# Designing a minibinder for a bacterial HTH domain protein

The target was a bacterial DNA-binding HTH domain-containing protein, or possibly one domain of it.

Target sequence: MLAEGRSGISSGPLDDIPAMDTVISDHIRRVLGFTKGRVHGKCGAADILRMNPSTLRYRMDKLGLTYGKNYRK

Starting binder: SPERIIRRAHRFVRKAKKASISESDRIERRWRKFDRPLARVLIAAGGDPRLFRSAMRAVNAHTDYEYRVEIEKKAAAGKKAAKKKKKKNQ

The two are predicted to dock like this:
Amino acid sequence: MLAEGRSGISSGPLDDIPAMDTVISDHIRRVLGFTKGRVHGKCGAADILRMNPSTLRYRMDKLGLTYGKNYRK
Amino acid sequence: SPERIIRRAHRFVRKAKKASISESDRIERRWRKFDRPLARVLIAAGGDPRLFRSAMRAVNAHTDYEYRVEIEKKAAAGKKAAKKKKKKNQ
């Protein structure tokens, strides 16, 4: 039986959730798991992702990801 | 080709960074056309770390653009509020 991945219940015809956000969220979550939610500093999430920490925080906020003090492993 | 999609994405972001802030809404709408092609490249590049990193650089460059636009829009809104207050206090 083929399982069709339909996330979300009944959305409008324009519910075109960007596939890129899903892929990026998964990648960032894996890195945050490694760093225990730490973003800044050597071997922090921004360092591993080769991003400016402020830019990474901006992206995580938009994606709804938890990091820093509120991170739970 | 994955390399061509990545090159197009980088070029798009370079042009976006040179554009006026007034163009930002149009630029964001046009960026959405890269969503599925870049997502496919990122997923397919699981076995090629160099290709994955190259695609991620384009995505991160666009995120930098978005963040800069957000900062500039907030700064412009703040200047309007301060100017309005100054006139009222004369």

All structures here were computed, and every effect on binding was a prediction based on the modelled interface rather than a measurement.

## Design 1: Lys73Arg and Ala82Lys

The first design put arginine in place of the binder's Lys73 and lysine in place of Ala82, and the pair was predicted to be harmless. Both positions lay in the binder's third helix, and neither made steady contact with the target before or after. Binder Arg53 lost its contact with target Arg50 at no evident cost. The starting design remained the parent, the sequence on which further swaps were made.

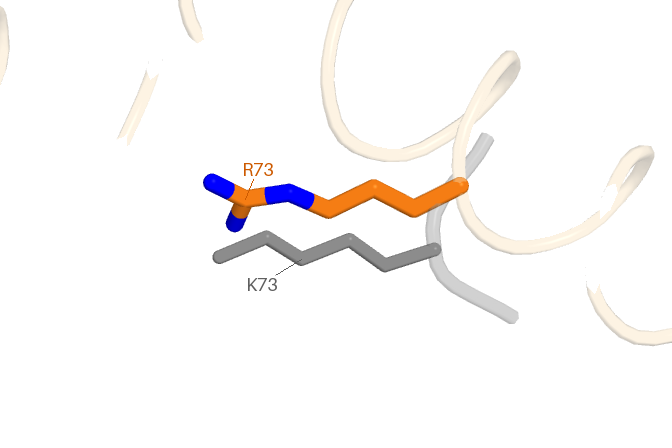
Lys73Arg is shown with the old side chain gray and the new one orange; target residues, blue in these close-ups, are too distant to be drawn here. In every panel, a dashed line is a polar contact in that particular model; some don't hold up in repeat predictions, and the text doesn't count them.

## Design 2: Asp35Glu, Asn60Gly, Glu66Ala and Glu70Gln

With glutamate in place of Asp35, glycine in place of Asn60, alanine in place of Glu66 and glutamine in place of Glu70, the design was expected to be a much weaker binder. Asp35, in the binder's second helix, had hydrogen-bonded to the backbone of target Ala19 and Met20. The longer glutamate rested against Met20 without either bond.

In the third helix, glycine left little of Asn60's contact with target Met51, and alanine could not keep Glu66's salt bridge to target Arg59. Gln70 still lay against target Tyr58, but binder Trp31 and Val59 both lost touch with target Met20. These losses probably added up, and the swaps were dropped.

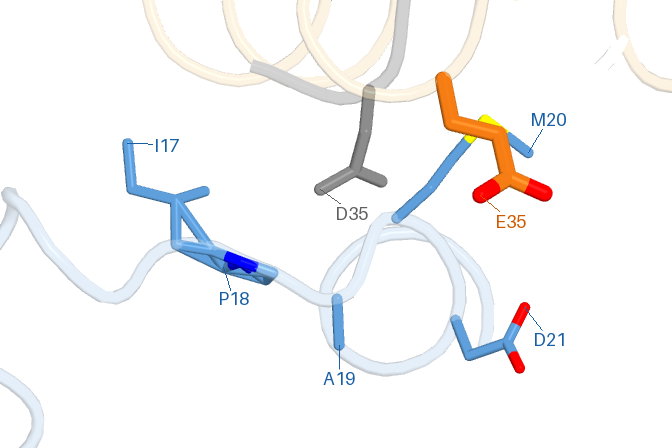
Asp35Glu is shown beside target Pro18, Ala19 and Met20.

## Design 3: Asp64Glu and Glu66Asp

Glutamate in place of Asp64 and aspartate in place of Glu66 were predicted to leave binding about the same. Glu64 only grazed target Thr55, to which Asp64 had been hydrogen-bonded. The shorter Asp66 traded the salt bridge with target Arg59 for one with target Lys62, and added a hydrogen bond to target Tyr58. With two basic partners within reach, the charge at position 66 may have mattered more than the length. The parent was unchanged.

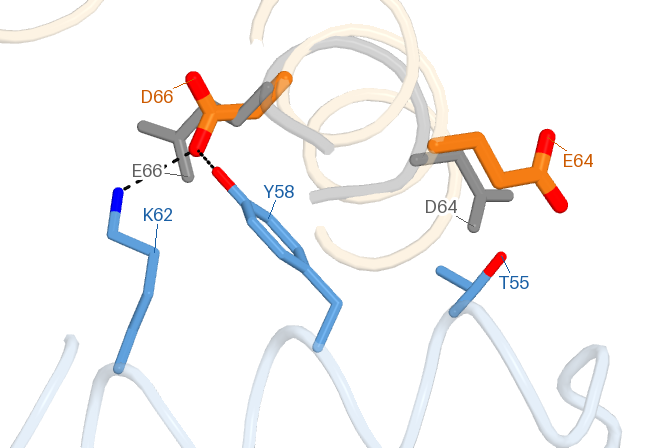
Glu66Asp and Asp64Glu are shown with target Thr55, Tyr58 and Lys62, the old binder laid onto the new pose.

## Design 4: Leu42Ile, Ile43Leu, Met56Arg and Glu66Ile

This design had isoleucine in place of Leu42, leucine in place of Ile43, arginine in place of Met56 and isoleucine in place of Glu66. The predicted effect was strongly negative, and the binder could not be placed reliably on the target.

In the parent, Leu42 and Ile43 both lay against target Val23, while Met56 brushed target His27. The swaps reshaped that nonpolar pair, put a charge near the histidine and removed the acid that had paired with target Arg59. Any of these might have contributed, and none was kept.

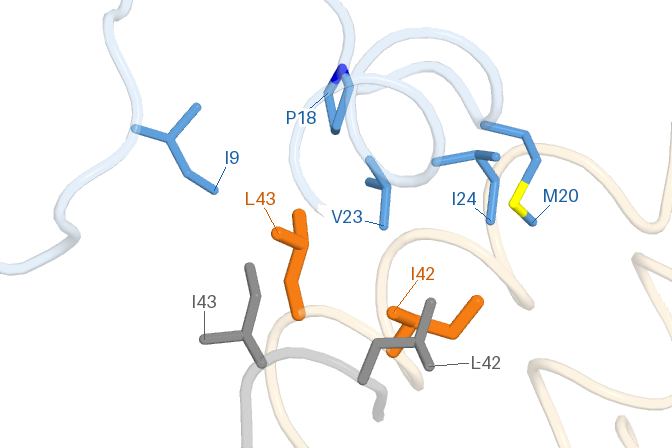
Leu42Ile and Ile43Leu are shown near target Met20, Val23 and Ile24.

## Design 5: Leu42Phe, Phe52Leu, Asn60Val and Asp64His

Phenylalanine in place of Leu42, leucine in place of Phe52, valine in place of Asn60 and histidine in place of Asp64 were together predicted to impair binding severely. No dependable arrangement of the two proteins emerged. The original residues had met target Val23, His27, Met51 and Thr55, respectively, so the changes spanned much of the interface. The cause could not be narrowed down, and the parent was retained.

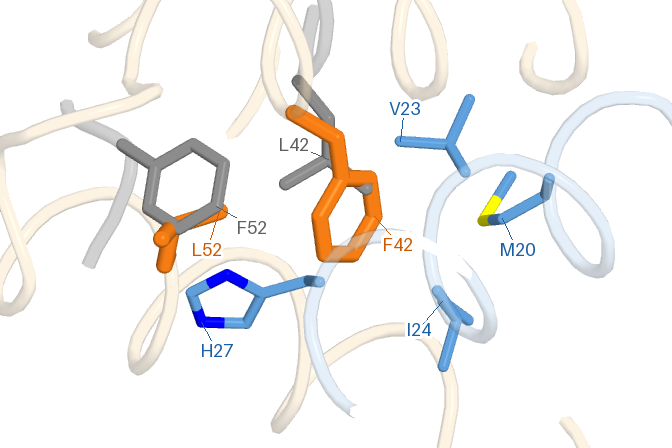
Leu42Phe and Phe52Leu are shown with target Met20, Val23, Ile24 and His27.

## Design 6: Phe52Leu and Arg53Tyr

Leucine in place of Phe52, this time with tyrosine in place of Arg53, was predicted to be very harmful. Phe52 had rested against target His27, whereas leucine found no steady partner. Tyr53 scarcely reached target Arg50, although it did remove an awkward pairing of positive charges.

Because design 1 had lost the Arg50 contact without penalty, the missing phenyl ring was the likelier cause. A flat aromatic face can cover a histidine ring in a way that leucine cannot. Both swaps were discarded.

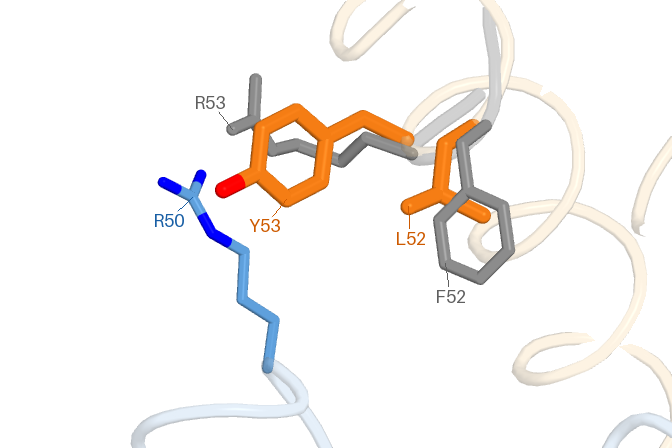
Arg53Tyr and Phe52Leu are shown with target Arg50, the old binder laid onto the new pose.

## Design 7: Trp31Val, Phe52Thr, Arg53Glu and Val59Trp

A far weaker binder was expected from valine in place of Trp31, threonine in place of Phe52, glutamate in place of Arg53 and tryptophan in place of Val59. The modelled placement was too uncertain to give contacts.

The swaps removed the rings that had met target Met20 and His27. They also put a very large side chain where the binder's compact Val59 had fitted against target Met20 and Ile24, which may have caused crowding. Any attraction between Glu53 and target Arg50 did not rescue the design, and it was set aside.

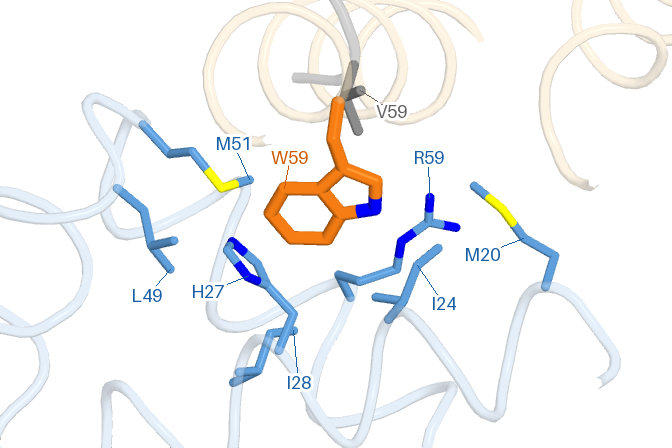
Val59Trp is shown among target Met20, Ile24, His27, Leu49 and Met51.

## Design 8: Asp35Met, Ala39Val, Leu42Glu and Asn60Glu

Here methionine stood in place of Asp35, valine in place of Ala39, and glutamate in place of both Leu42 and Asn60. The combination was predicted to impair binding greatly, leaving no trustworthy model of the complex.

The two new acids replaced residues that had touched target Val23 and Met51. Burying a charge against nonpolar side chains is usually costly, which offered a plausible explanation. The swaps at 35 and 39, near target Ala19 and Met20, could not be judged separately. The parent stayed.

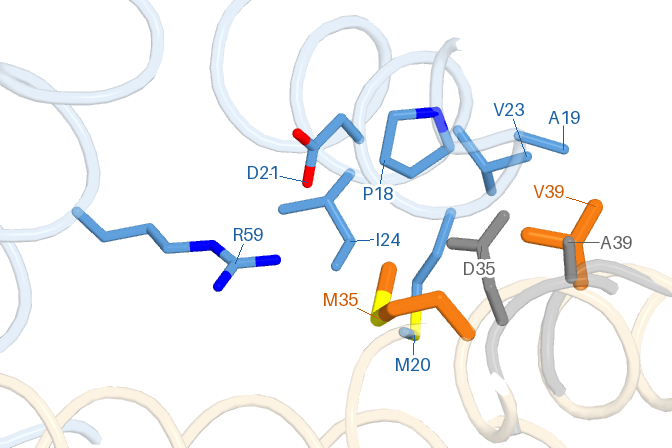
Asp35Met and Ala39Val are shown near target Pro18, Ala19, Met20 and Val23, the variant laid onto the parent's pose.

## Design 9: Arg53Lys, Val59Phe, Thr63Arg and Glu66Leu

Lysine in place of Arg53, phenylalanine in place of Val59, arginine in place of Thr63 and leucine in place of Glu66 had a strongly negative predicted effect. The binder's position was again unresolved.

Thr63 had nestled against target Thr55, Tyr58 and Arg59. A long cation there, combined with the loss of Glu66, may have turned attraction to that target arginine into repulsion. Position 59 of the binder had also gained bulk once more. Nothing was carried forward.

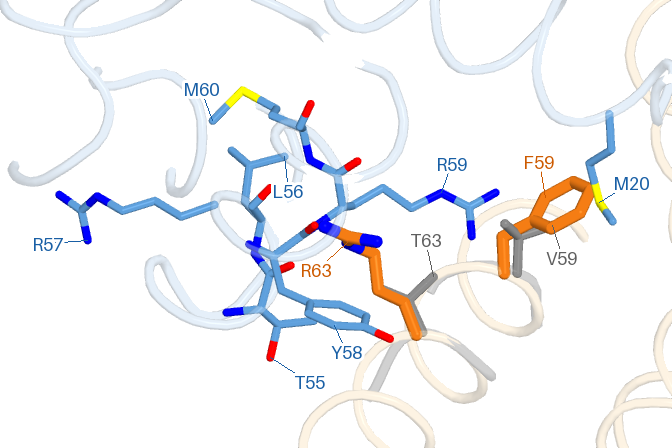
Thr63Arg and Val59Phe are shown near target Met20, Thr55, Tyr58 and Arg59, the variant laid onto the parent's pose.

## Design 10: Tyr67His and Glu70Tyr

Histidine in place of Tyr67 and tyrosine in place of Glu70 were predicted to improve binding. His67 kept the old contacts with target Ser54 and Tyr58, and also reached target Thr55 and hydrogen-bonded to it. One helical turn along, Tyr70 offered target Tyr58 an aromatic ring where there had been an acid.

Binder Asn60 gained a hydrogen bond to the backbone of target Leu49, Thr63 shifted from target Tyr58 to Met51, and Asp64 gave up its bond to Thr55. The polar histidine and broad tyrosine plausibly suited this stretch of target helix, though neither was tested alone. This design became the parent.

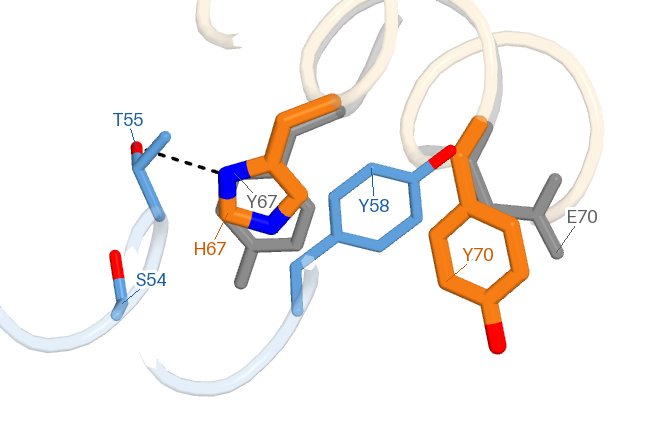
Tyr67His and Glu70Tyr are shown with target Ser54, Thr55 and Tyr58.

## Design 11: Trp31Phe and Glu66Lys

Phenylalanine in place of Trp31 and lysine in place of Glu66 were predicted to be harmful. The smaller ring no longer held steady contact with target Met20. In this parent, Glu66 had formed a salt bridge with target Lys62; lysine lost it and brought a positive charge close to target Arg59. The result fitted a preference for an acid at 66, although the lost ring contact may have shared the blame. Design 10 remained the parent.

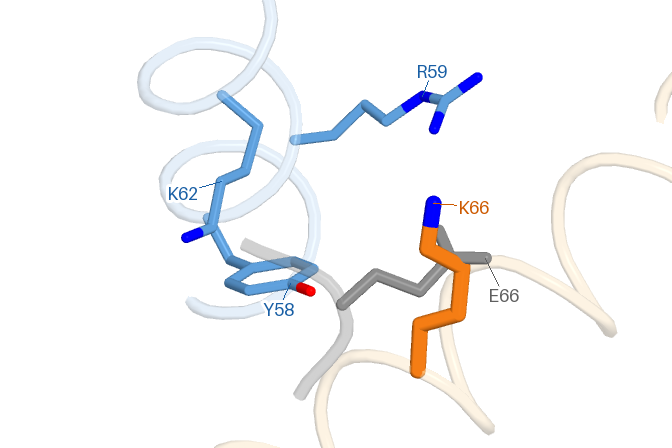
Glu66Lys is shown with target Tyr58, Arg59 and Lys62.

## Design 12: Asp35Leu, Ala39Ile, Ile43Tyr and Arg53Gln

With leucine in place of Asp35, isoleucine in place of Ala39, tyrosine in place of Ile43 and glutamine in place of Arg53, the design was expected to be a stronger binder. Leu35 gave up the backbone hydrogen bonds but lay against target Asp16, Ile17 and Met20. Ile39 added Asp16 to the alanine's contacts with target Ala19 and Met20, and Tyr43 kept the contact with target Val23.

Binder Arg32, Arg36 and Leu42 gained contacts with target Ile17, Asp16 and Met20, respectively, while a few others lapsed, including Asn60's backbone bond. Gln53 made no steady contact but removed a positive charge near target Arg50. Broader coverage by the second helix probably outweighed the lost bonds. All four swaps passed into the new parent.

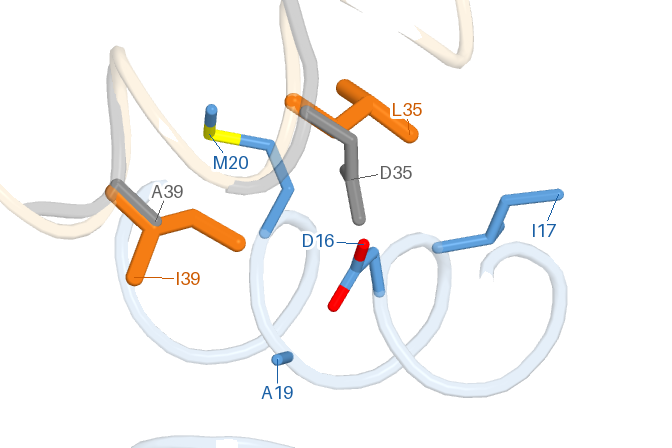
Asp35Leu and Ala39Ile are shown with target Asp16, Ile17, Ala19 and Met20, the old binder laid onto the new pose.

## Design 13: Ile39Ala, Tyr43Ile, His67Tyr and Tyr70Glu

Alanine in place of Ile39, isoleucine in place of Tyr43, tyrosine in place of His67 and glutamate in place of Tyr70 restored four starting residues. The predicted effect was sharply negative. Ala39 touched only target Met20, and Tyr67 lacked the hydrogen bond to target Thr55. Ile43 and Glu70 still met target Val23 and Tyr58.

Leu35 and Gln53 were thus not enough to preserve the predicted gains, though the four reversions could not be separated. Design 12 remained the parent.

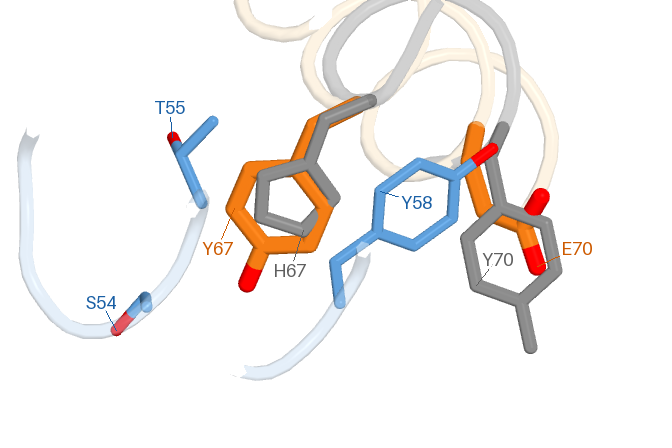
His67Tyr and Tyr70Glu are shown with target Ser54, Thr55 and Tyr58.

## Design 14: Leu35Thr and Phe52Tyr

Threonine in place of Leu35 and tyrosine in place of Phe52 were predicted to be highly harmful. Thr35 kept only target Met20, losing Asp16 and Ile17. Binder Ile39 also lost Asp16, and Leu42 lost Met20. Tyr52 stayed against target His27 and even gained a hydrogen bond to it.

The contacts pointed to the shorter, more polar residue at 35 as the likelier problem, without clearing the tyrosine. Neither swap was kept.

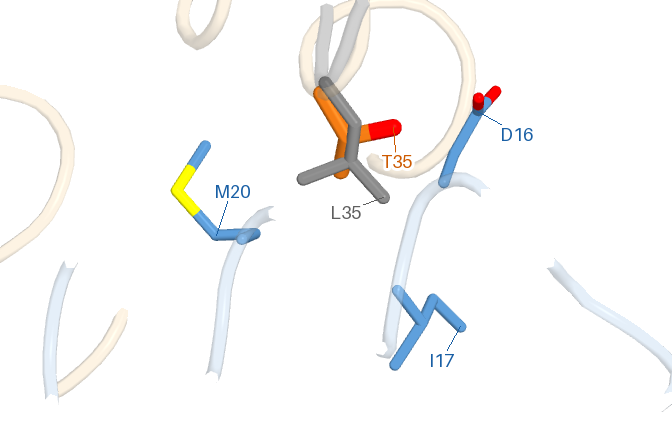
Leu35Thr is shown with target Asp16, Ile17 and Met20.

## Design 15: Arg32Met and Thr63Lys

A much weaker binder was expected with methionine in place of Arg32 and lysine in place of Thr63, and no reliable binding geometry was found. Arg32 had touched target Ile17, while Thr63 had sat against target Met51 and Arg59. As in design 9, a long positive side chain at 63 may have been crowded and repelled by that arginine. A cost from Met32 could not be excluded, and the parent was retained.

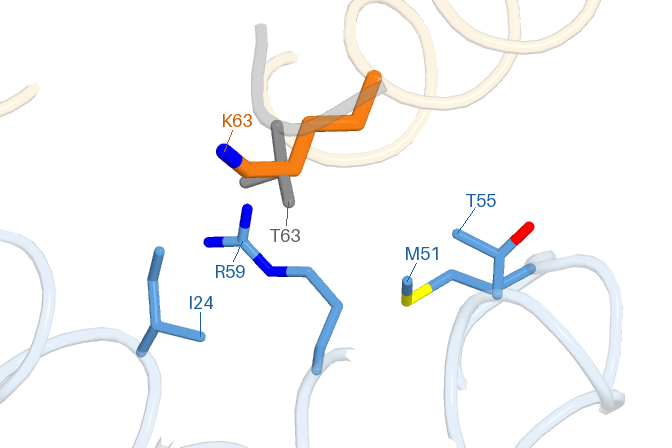
Thr63Lys is shown with target Ile24, Met51, Thr55 and Arg59.

## Design 16: Arg36Lys, Arg40Tyr, Tyr43Trp and Arg57Gln

Lysine in place of Arg36, tyrosine in place of Arg40, tryptophan in place of Tyr43 and glutamine in place of Arg57 were predicted to be harmless overall. Lys36 kept a hydrogen bond to the backbone of target Ser10 and still touched target Asp16, but lost the salt bridge to it. Position 40 had no steady partner either way, and Trp43 met target Ile9 instead of Val23.

Gln57 removed a like-charge pairing with target Arg50 and bonded to the backbone of target Leu49. Gains and losses may have cancelled, and the parent did not change.

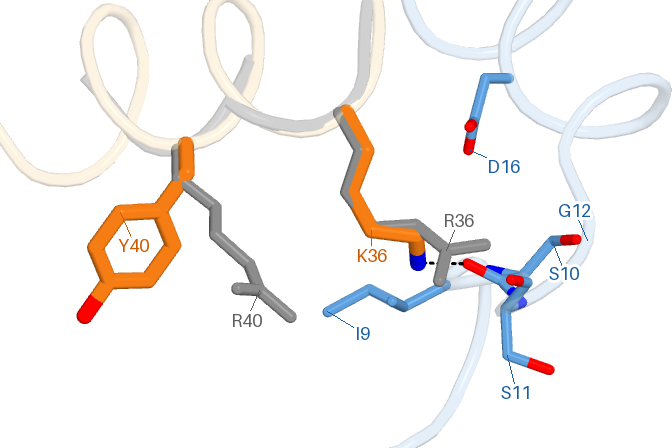
Arg36Lys and Arg40Tyr are shown near target Ile9, Ser10 and Asp16.

## Design 17: Arg57Glu and Val59Arg

Glutamate in place of Arg57 and arginine in place of Val59 were predicted to impair binding drastically, and the binder had no well-defined position. An acid at 57 might have complemented target Arg50, but arginine at 59 put a long, charged group where valine had met target Met20 and Ile24. That seemed the likelier cause, since the other designs enlarging this valine had also fared poorly. Both swaps were dropped.

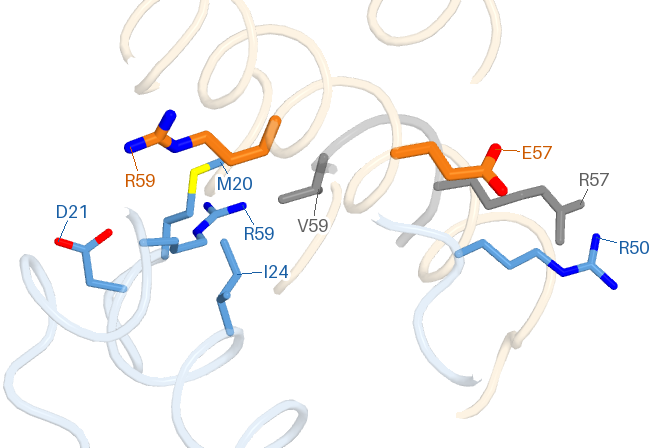
Val59Arg and Arg57Glu are shown with target Met20, Ile24, Arg50 and Arg59.

## What the predictions favored

Design 12 was the best overall. It carried Leu35, Ile39, Tyr43, Gln53, His67 and Tyr70, had a confidently modelled interface, and was expected to be a stronger binder than the starting design.

Final binder: SPERIIRRAHRFVRKAKKASISESDRIERRWRKFLRPLIRVLYAAGGDPRLFQSAMRAVNAHTDYEHRVYIEKKAAAGKKAAKKKKKKNQ

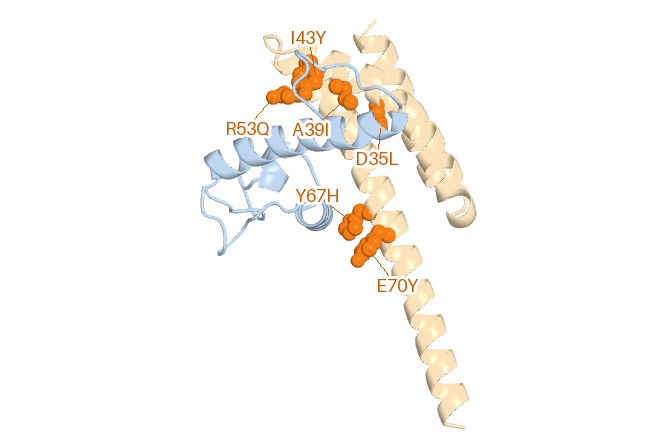
The whole final complex is shown with the target pale blue, the binder pale orange and the side chains that differ from the start as orange spheres.

On the binder's second helix, the predictions favored nonpolar side chains covering the target from Asp16 to Val23, centered on Met20. Leu35, Ile39 and Leu42 supplied them, with an aromatic residue at 43 and with Arg32 and Arg36 reaching target Ile17 and Asp16.

On the third helix, they favored Phe52 against target His27, a compact Val59 against Met20 and Ile24, and the small polar Asn60 and Thr63 beside Met51. Farther along, they favored an acid at 66 near target Arg59 and Lys62, His67 bonded to Thr55, and Tyr70 against Tyr58.

Because swaps always came in groups, these preferences were inferences. The predictions argued against bulk or charge at binder position 59, positive charge at 63 or 66, acids at 42 or 60, losing the ring at 52, and shrinking Leu35 or Ile39.